A proline set among hydrophobic strand residues marks this site on Lon protease from Pseudomonadota, with a helical stretch of the target nearby. The binder is a helical miniprotein of 64 residues. All structures here are predicted, and every outcome comes from comparing computed models, not from measurement.

Target sequence: MNAERSERIEIPALPLRDVVVYPHMVIPLFVGREKSIRCLEAAMDQDKKVLMVAQKDATMDEPGVNDLFSVGTVASILQMLKLPDGTVKVLVEGIQRARITTLADNGEHFSAQAEYLASTSIDEQEQEVMIRTAVNQFDGYIKLNKKIRRKS

Starting binder: SLEEQEKKFAEIFKEKAIEILKRDAKKYGDDELARKYMKNYVRNHAAFFTDDEMKELFEEIEKQ

Co-folded model of the target and the binder:
């Protein structure tokens, strides 16, 4: 499948413990880890884009480059709010899936080289299924988030 | 203030979520599975909507 070239990007990467953000999905997130907050700040200073990628192990506090899945979602940051306890409440909108080709830790935050997964490989029916899958995962995300969410 | 920032955050989320849900209800609303997912999304984010907004969203989803 190569009817369209995949667009390549360099983008700050944000590890998520146990939620997957999909295209056409808007979701508020709470972010407490300093590296993750720096990632969001870097994105805000640039083009407000961040690559959201799930951790292989949701309980890991300091994931390394090998602890993340290789496909995530580029999202736009719609709003960012620092709370008194030092955590950040961020509103993101999923834009497009992307494959990580190189993931690096630059000492402040993760930075990814990534390729967009071409939109022609994701038709309206597949996008509809992705949205339904994301909504179904919301129930699992909400239940887990209620138990351990405070500093995600 | 924090109160003003929280209000702005909630309003931006609501505006975007309502936009997405109305678009999806129109585009996919004749699909029973899609209606189920849209209702589930609204319920999972109920804390961000008033009772009146919830009622309007469910009516929009069911209108199809």
């Amino acid at each position: 499948m190569n009817a369209e070239r995949s667009e390549r990007i360099e983008i700050p990467a944000l590890p998520l413990r146990d939620v997957v953000v999909y295209p056409h999905m808007v979701i508020p997130l709470f972010v407490g880890r300093e590296k993750s907050i720096r990632c969001l700040e870097a994105a805000m200073d640039q083009d407000k884009k961040v690559l959201m990628v799930a951790q292989k192990d949701a309980t890991m506090d300091e994931p390394g480059v090998n602890d993340l899945f290789s496909v995530g979602t580029v999202a736009s940051i719609l709003q960012m709010l620092k709370l008194p306890d030092g955590t950040v409440k961020v509103l993101v909108e999923g834009i497009q899936r992307a494959r990580i080709t190189t993931l690096a830790d630059n000492g402040e935050h993760f930075s990814a080289q990534a390729e967009y997964l071409a939109s022609t490989s994701i038709d309206e029916q597949e996008q509809e299924v992705m949205i339904r899958t994301a909504v179904n995962q919301f129930d699992g995300y909400i239940k887990l988030n209620k138990k351990i969410r405070r500093k995600s | 203030s924090l109160e003003e920032q929280e209000k702005k955050f909630a309003e931006i989320f609501k505006e975007k979520a309502i936009e997405i849900l109305k678009r999806d209800a129109k585009k996919y609303g004749d699909d029973e599975l899609a209606r189920k997912y849209m209702k589930n999304y609204v319920r999972n984010h109920a804390a961000f909507f008033t009772d009146d907004e919830m009622k309007e969203l469910f009516e929009e989803i069911e209108k199809q």

Every mutation is in the binder. Each mutant is made from, and compared with, the parent, meaning the best design so far.

## Mutant 1

In the first helix, Glu6 touches target Leu81 and forms a salt bridge with Lys89, Lys8 rests on Gln79, and Phe13 covers Val26, Pro28 and Leu91. Is combining Glu6 to Asp, Lys8 to Phe and Phe13 to Gly harmful or helpful?

Result: Very harmful, by prediction, with no reliable pose. Glycine removes a hydrophobic ring and tends to destabilize helices, though any of the mutations could contribute.

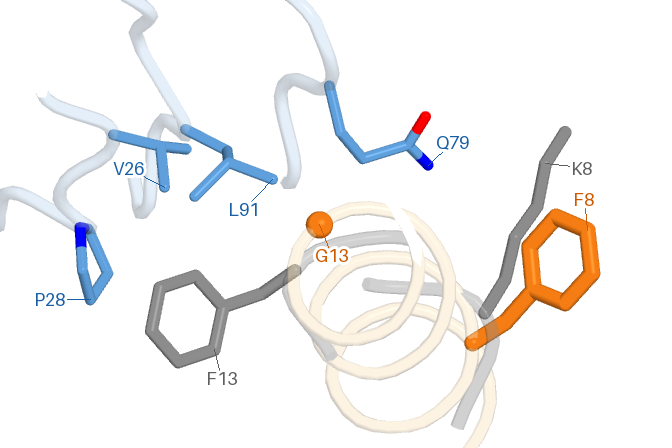
Phe13 to Gly and Lys8 to Phe are overlaid on the parent's pose, with old side chains gray, new ones orange, and target Val26, Pro28, Gln79 and Leu91 blue. In every panel, a dashed line is a polar contact in that particular model; only those that persist from model to model count as bonds in the text.

## Mutant 2

Ile20 contacts target Val26. In the second helix, Asn40 grazes target Asn136 and His45 lies against Pro28 and Phe138. Do Ile20 to Tyr, Asn40 to Ile and His45 to Val make a weaker binder?

Result: Yes, predicted binding is weaker. The pose shifts, Tyr20 moves onto target His24 and Met25, and neither Ile40 nor Val45 holds a steady contact. Added hydrophobicity probably helps little unless it reaches the target.

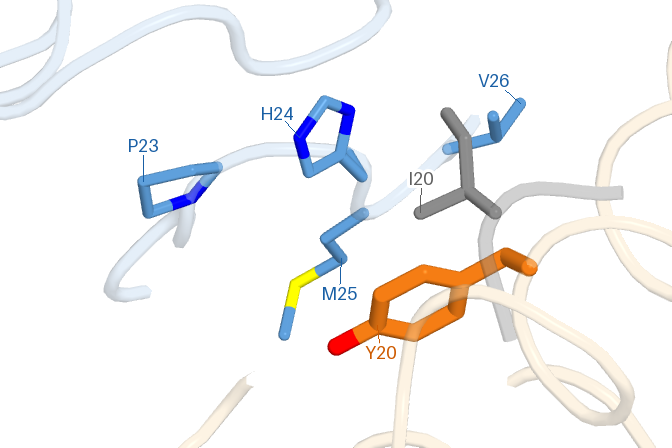
Ile20 to Tyr is shown by target His24, Met25 and Val26, with the parent overlaid on the new pose.

## Mutant 3

Glu6 pairs with target Lys89, Asp31 sits near the like-charged target Glu128, and Ala47 has no steady partner. Does a mutant with Glu6 to Gln, Asp31 to His and Ala47 to Glu outperform the parent?

Result: It does in the model, and becomes the parent. Gln6 keeps target Leu81 and hydrogen-bonds to Lys89, His31 only brushes Glu124 and Glu128, and Glu47 stays free. Binder Ala34, Lys36 and Asn40 gain contacts. Relief of charge repulsion is a plausible cause, but no mutation is isolated.

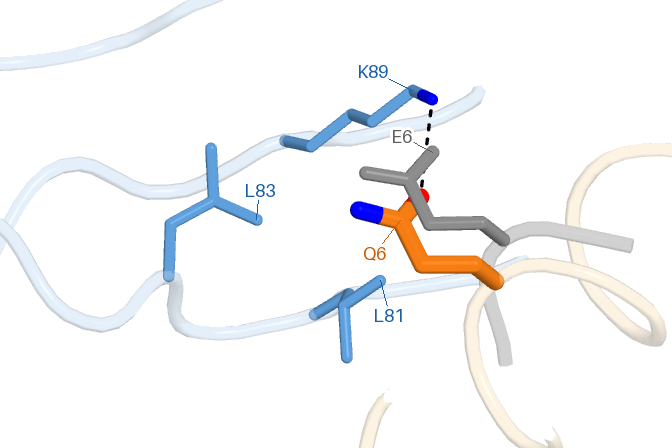
Glu6 to Gln is shown beside target Leu81, Leu83 and Lys89.

## Mutant 4

Leu2 rests on target Leu81 and Pro84, Lys8 now skims Gln79, and His45 meets Pro28 and Phe138. Would you regret ordering Leu2 to Pro, Lys8 to Arg and His45 to Phe?

Result: Not really; predicted binding is about unchanged, and the parent stays. Pro2 loses contact, Arg8 still skims target Gln79, and Phe45 adds Ile27 to the histidine's partners. Gains and losses may cancel.

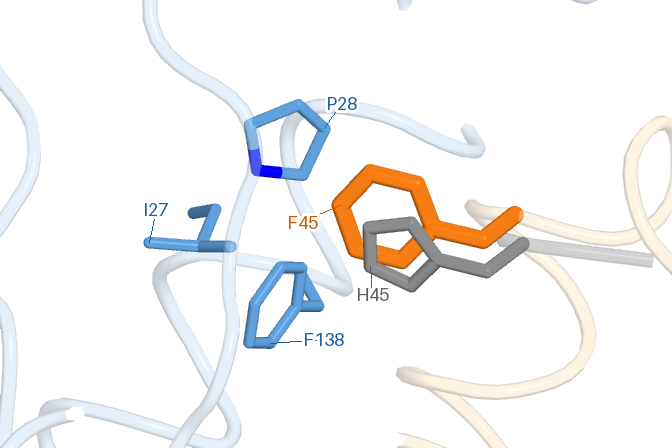
His45 to Phe is shown with target Ile27, Pro28 and Phe138.

## Mutant 5

Tyr41, in the second helix, hydrogen-bonds to the backbone of target Val26 and leans on Phe138. Should you worry about Tyr41 to His?

Result: Yes, binding is predicted to worsen. His41 keeps the hydrogen bond but loses target Phe138, and binder Ala34 and Asn40 lose contacts too. The larger ring apparently supplies packing that the bond alone cannot replace.

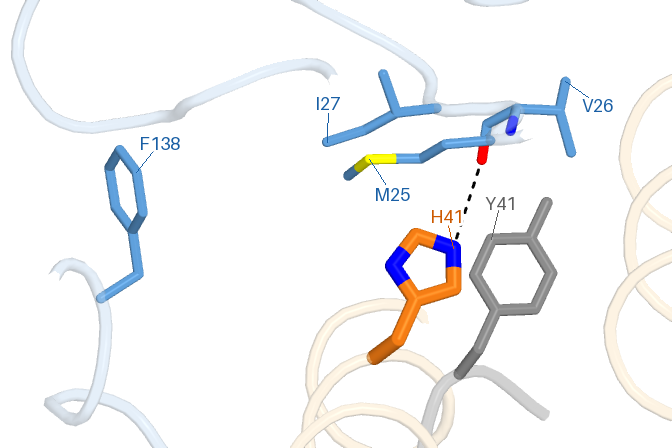
Tyr41 to His is shown among target Met25, Val26, Ile27 and Phe138.

## Mutant 6

Phe13 sits on the patch formed by target Val26, Pro28 and Leu91. True or false: Phe13 to Tyr would impair recognition?

Result: True; modelled recognition suffers greatly. Tyr13 touches the same residues, but the pose shifts, and binder Tyr28 and Ala34 leave target Ile131. The added hydroxyl may be hard to accommodate against this nonpolar patch.

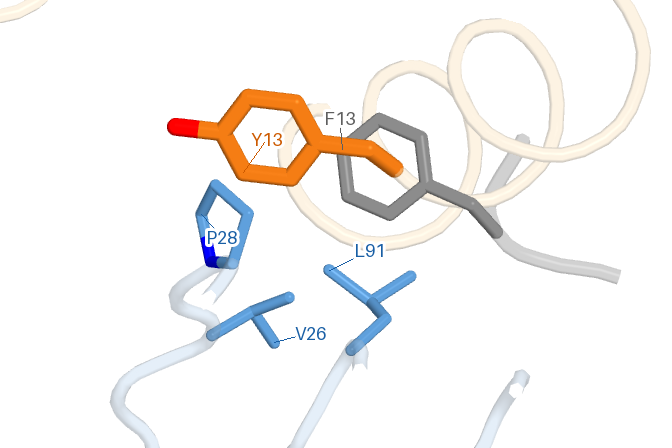
Phe13 to Tyr is shown against target Val26, Pro28 and Leu91.

## Mutant 7

Ile12 contacts target Gln79 and Leu91, while in the second helix Leu33 meets Arg132 and Tyr37 meets Ala134 and Val135. Do Ile12 to Arg, Leu33 to Phe and Tyr37 to Phe help or harm?

Result: They harm predicted binding severely. In a shifted pose, Arg12 keeps only target Leu91, Phe33 grazes Thr133, and Phe37 lies on Arg132, Val135 and Asn136. A charge beside the hydrophobic patch is one suspect, though the effects cannot be separated.

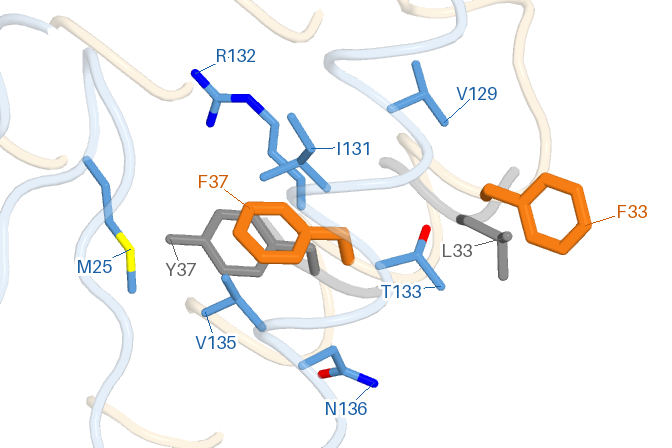
Tyr37 to Phe and Leu33 to Phe are shown near target Arg132, Thr133, Val135 and Asn136.

## Mutant 8

Ile20, within the first helix, touches target His24 and Val26. Does Ile20 to Pro weaken the binder?

Result: Yes, the model gives a weaker binder. Pro20 has no steady contact, and a new salt bridge from binder Glu47 to target Arg149 does not compensate. Proline probably costs both packing and helix stability, as it lacks a backbone hydrogen-bond donor.

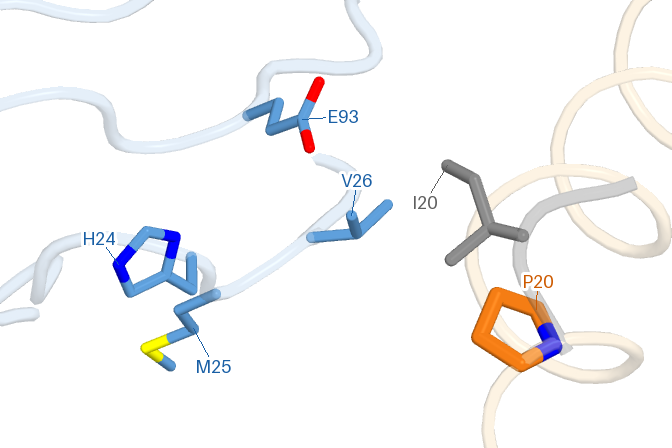
Ile20 to Pro is shown near target His24, Met25, Val26 and Glu93.

## Mutant 9

Gln5 rests on target Leu81, Tyr37 on Ala134 and Val135, and Phe48 on Pro28. Is it correct that Gln5 to Met, Tyr37 to Leu and Phe48 to Gln together beat the parent?

Result: Incorrect; the mutant is predicted to fall far short and finds no dependable pose. Losing the ring against target Pro28 may matter, but no contacts are available to confirm it.

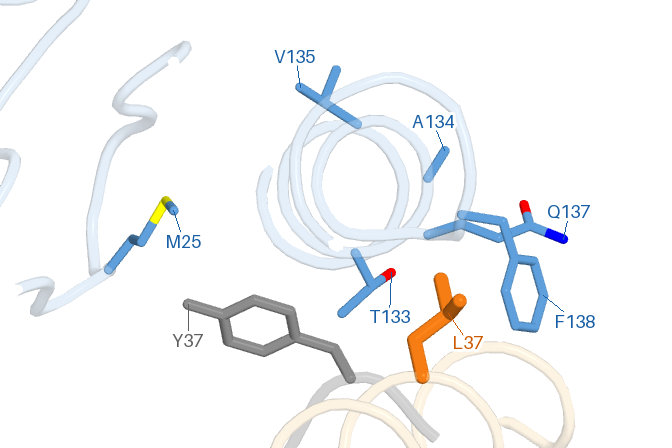
Tyr37 to Leu is shown near target Thr133, Ala134, Val135 and Phe138.

## Mutant 10

Gln6 touches target Leu81 and bonds to Lys89, Ala34 meets Ile131, and Asn44 lies on Phe138 and Ile142. Would Gln6 to Gly, Ala34 to Ile and Asn44 to Asp be an order to regret?

Result: Not especially; computed binding is about level, and the parent is kept. Gly6 hardly reaches target Leu81, while Ile34 and Asp44 have no steady partners. The lost contacts seem to contribute little.

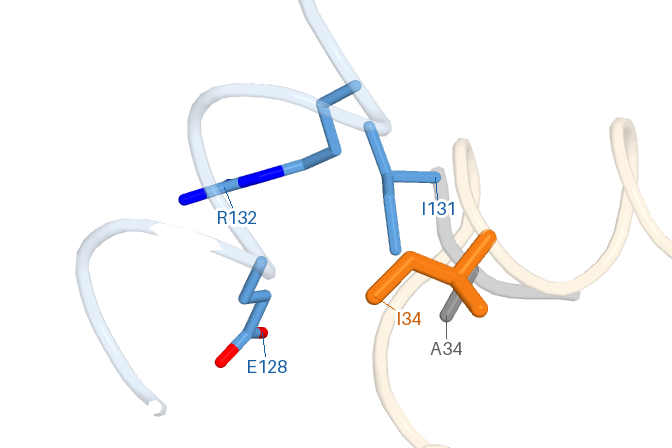
Ala34 to Ile is shown near target Glu128, Ile131 and Arg132.

## Mutant 11

Glu53, in the third helix, makes no steady contact with the target. Is Glu53 to Gln cause for concern?

Result: No, it is predicted to enhance binding greatly, and this mutant becomes the parent. Gln53 is also out of contact, but the pose shifts. Binder Ile12 gains target Leu78, Arg23 bonds to the His24 backbone and Tyr41 reaches Met25, while binder Gln6 loses its bond to target Lys89. Removing a charge may act indirectly; local contacts do not explain the gain.

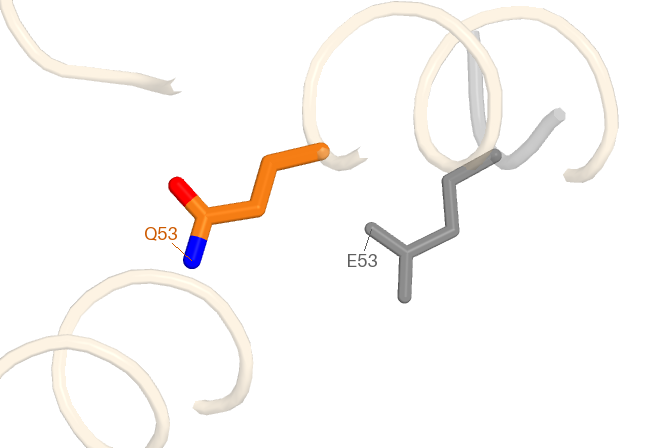
Glu53 to Gln is shown with the earlier binder overlaid on the new pose and no target residue close enough to draw.

## Mutant 12

Phe48, in the second helix, now nestles against target Pro28, Leu29, Phe30 and Lys89, with a backbone hydrogen bond to Lys89. True or false: Phe48 to Tyr would impair recognition?

Result: True, predicted recognition declines. Tyr48 only brushes target Pro28 and Lys89. In this setting the hydroxyl seems to keep the ring from seating.

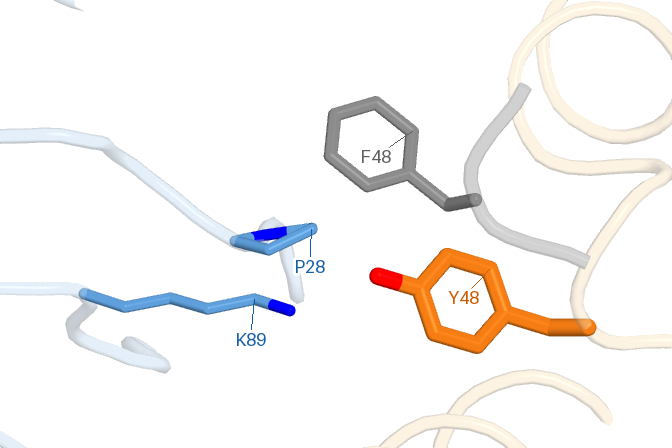
Phe48 to Tyr is shown by target Pro28 and Lys89, with the parent overlaid on the new pose.

## Mutant 13

Asn44 now hydrogen-bonds to target Asn136, including its backbone. Is Asn44 to Ser harmful or helpful?

Result: Neither, according to the model, so the parent stands. Ser44 gives up those bonds and touches target Phe138 and Ile142, while binder Tyr28 and Leu33 pick up Ile131. This region seems to allow alternative arrangements.

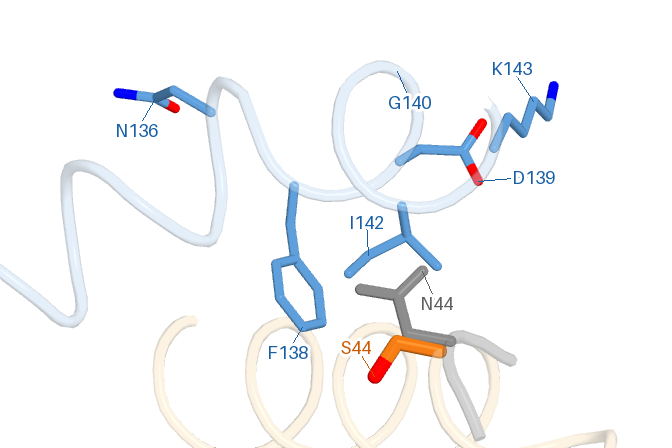
Asn44 to Ser is shown near target Asn136, Phe138 and Ile142.

## Mutant 14

Ala17 grazes target Val26, Glu47 touches Phe30 and forms a salt bridge with Arg149, and Phe48 lies along Pro28 to Phe30. Do Ala17 to Ser, Glu47 to Asp and Phe48 to Asn give a weaker binder?

Result: Yes, far weaker by prediction. Ser17 loses contact, Asp47 pairs with target Lys146 instead, and Asn48 only hydrogen-bonds to Lys89. The vanished aromatic packing is a likely contributor.

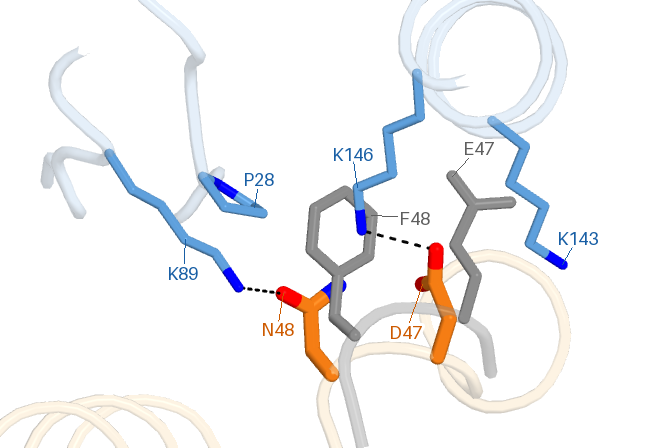
Phe48 to Asn and Glu47 to Asp are shown by target Pro28, Lys89 and Lys146, with the parent overlaid on the new pose.

## Mutant 15

Phe13 covers target Val26, Pro28 and Leu91, Lys16 forms a salt bridge with Glu93, and Arg23 bonds to the His24 backbone. Do Phe13 to Leu, Lys16 to Glu and Arg23 to Glu improve on the parent?

Result: No; the prediction is much poorer, without a trustworthy pose. Glu16 would face the like charge of target Glu93, Glu23 cannot donate arginine's hydrogen bond, and Leu13 offers less surface. Any of these could be responsible.

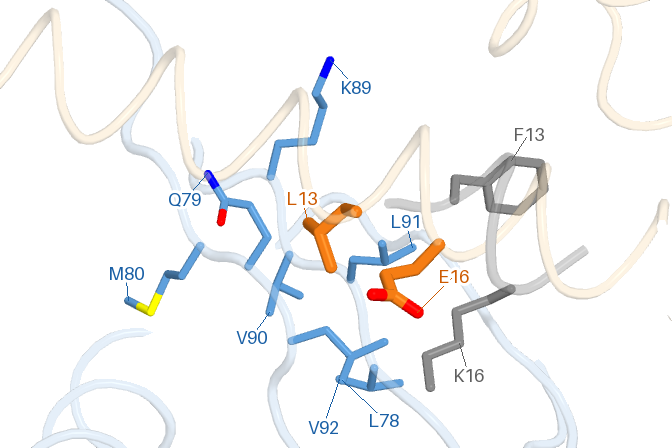
Lys16 to Glu and Phe13 to Leu are overlaid on the parent's pose near target Leu78, Gln79 and Leu91.

## Mutant 16

Leu2 touches target Pro84, Ile20 lies on Met25 and Val26, and His45 meets Pro28. Would you be sorry to order Leu2 to Ile, Ile20 to Val and His45 to Trp?

Result: Probably; predicted binding drops sharply. Ile2 adds target Leu81, Val20 loses Met25, and Trp45 stays on Pro28. The pose shifts, and binder Lys8, Phe9 and Ile12 each lose packing. Tryptophan's bulk or valine's shorter reach may unsettle the fit.

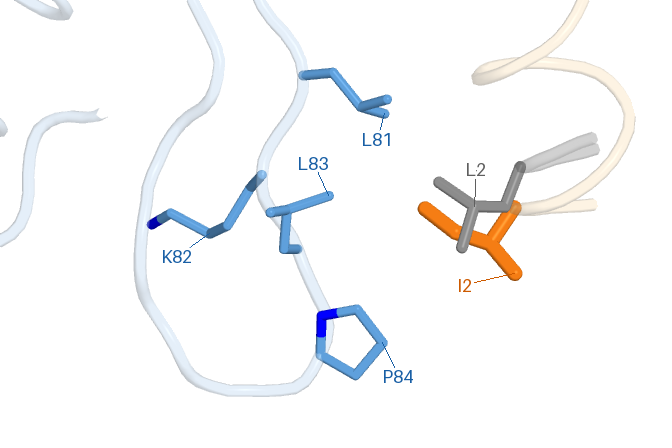
Leu2 to Ile is shown beside target Leu81, Lys82, Leu83 and Pro84.

## Mutant 17

His31 has no steady partner, Tyr37 contacts target Thr133 and Asn136, and Phe48 rests on Pro28, Leu29, Phe30 and Lys89. Should His31 to Lys, Tyr37 to Asn and Phe48 to Tyr worry you?

Result: No, they leave modelled binding much as it was, and the parent is retained. Lys31 stays free, and Asn37 hydrogen-bonds to target Thr133 while keeping the backbone bond to Asn136. Unlike in mutant 12, Tyr48 preserves the packing and bonds to the target Pro28 backbone. Its effect apparently depends on the accompanying mutations.

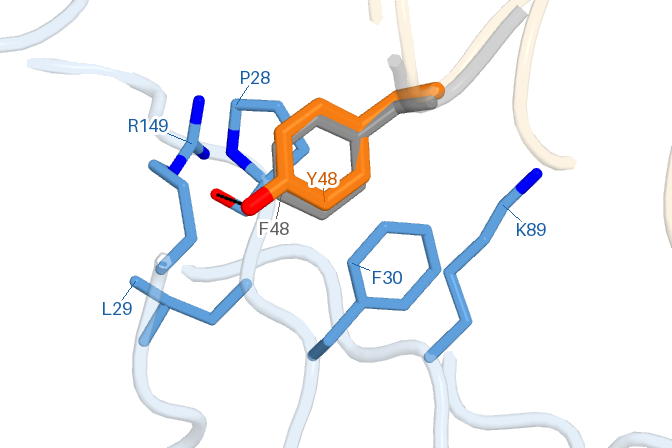
Phe48 to Tyr is shown with target Pro28, Leu29, Phe30, Lys89 and Arg149.

## What the target wants

The best design is mutant 11, predicted to bind far better than the start, with a confidently modelled interface. It carries Glu6 to Gln, Asp31 to His, Ala47 to Glu and Glu53 to Gln.

Final binder: SLEEQQKKFAEIFKEKAIEILKRDAKKYGDHELARKYMKNYVRNHAEFFTDDQMKELFEEIEKQ

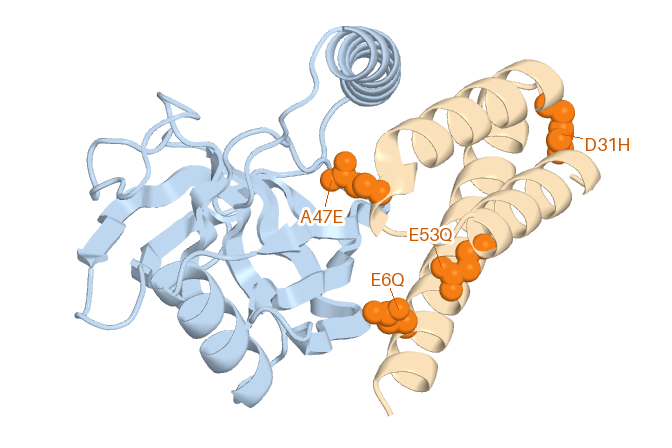
The final complex shows the target in pale blue, the binder in pale orange, and side chains that differ from the start as orange spheres.

The predictions favor hydrophobic cover on the target strands around Val26, Pro28 and Leu91. Binder Phe9, never mutated here, and Phe13 provide it, flanked by Ile12 and Ile20. Position 41 favors tyrosine, which both packs and bonds to the target Val26 backbone. Position 48 favors an aromatic ring against target Pro28 to Phe30, with phenylalanine more dependable than tyrosine.

Around this core, the favored design pairs binder Lys16 with target Glu93, binder Asp24 with target Arg132, and binder Glu47 with target Arg149. Binder positions 2, 6 and 44 appear forgiving, position 37 can take asparagine in combination, and neutral glutamine is favored over glutamate at the distant position 53.

The predictions argue against tyrosine at 13, proline at 20 and histidine at 41. Less certainly, because these come only with other mutations, they also disfavor smaller residues at 13, an acid at 16 and polar amides at 48.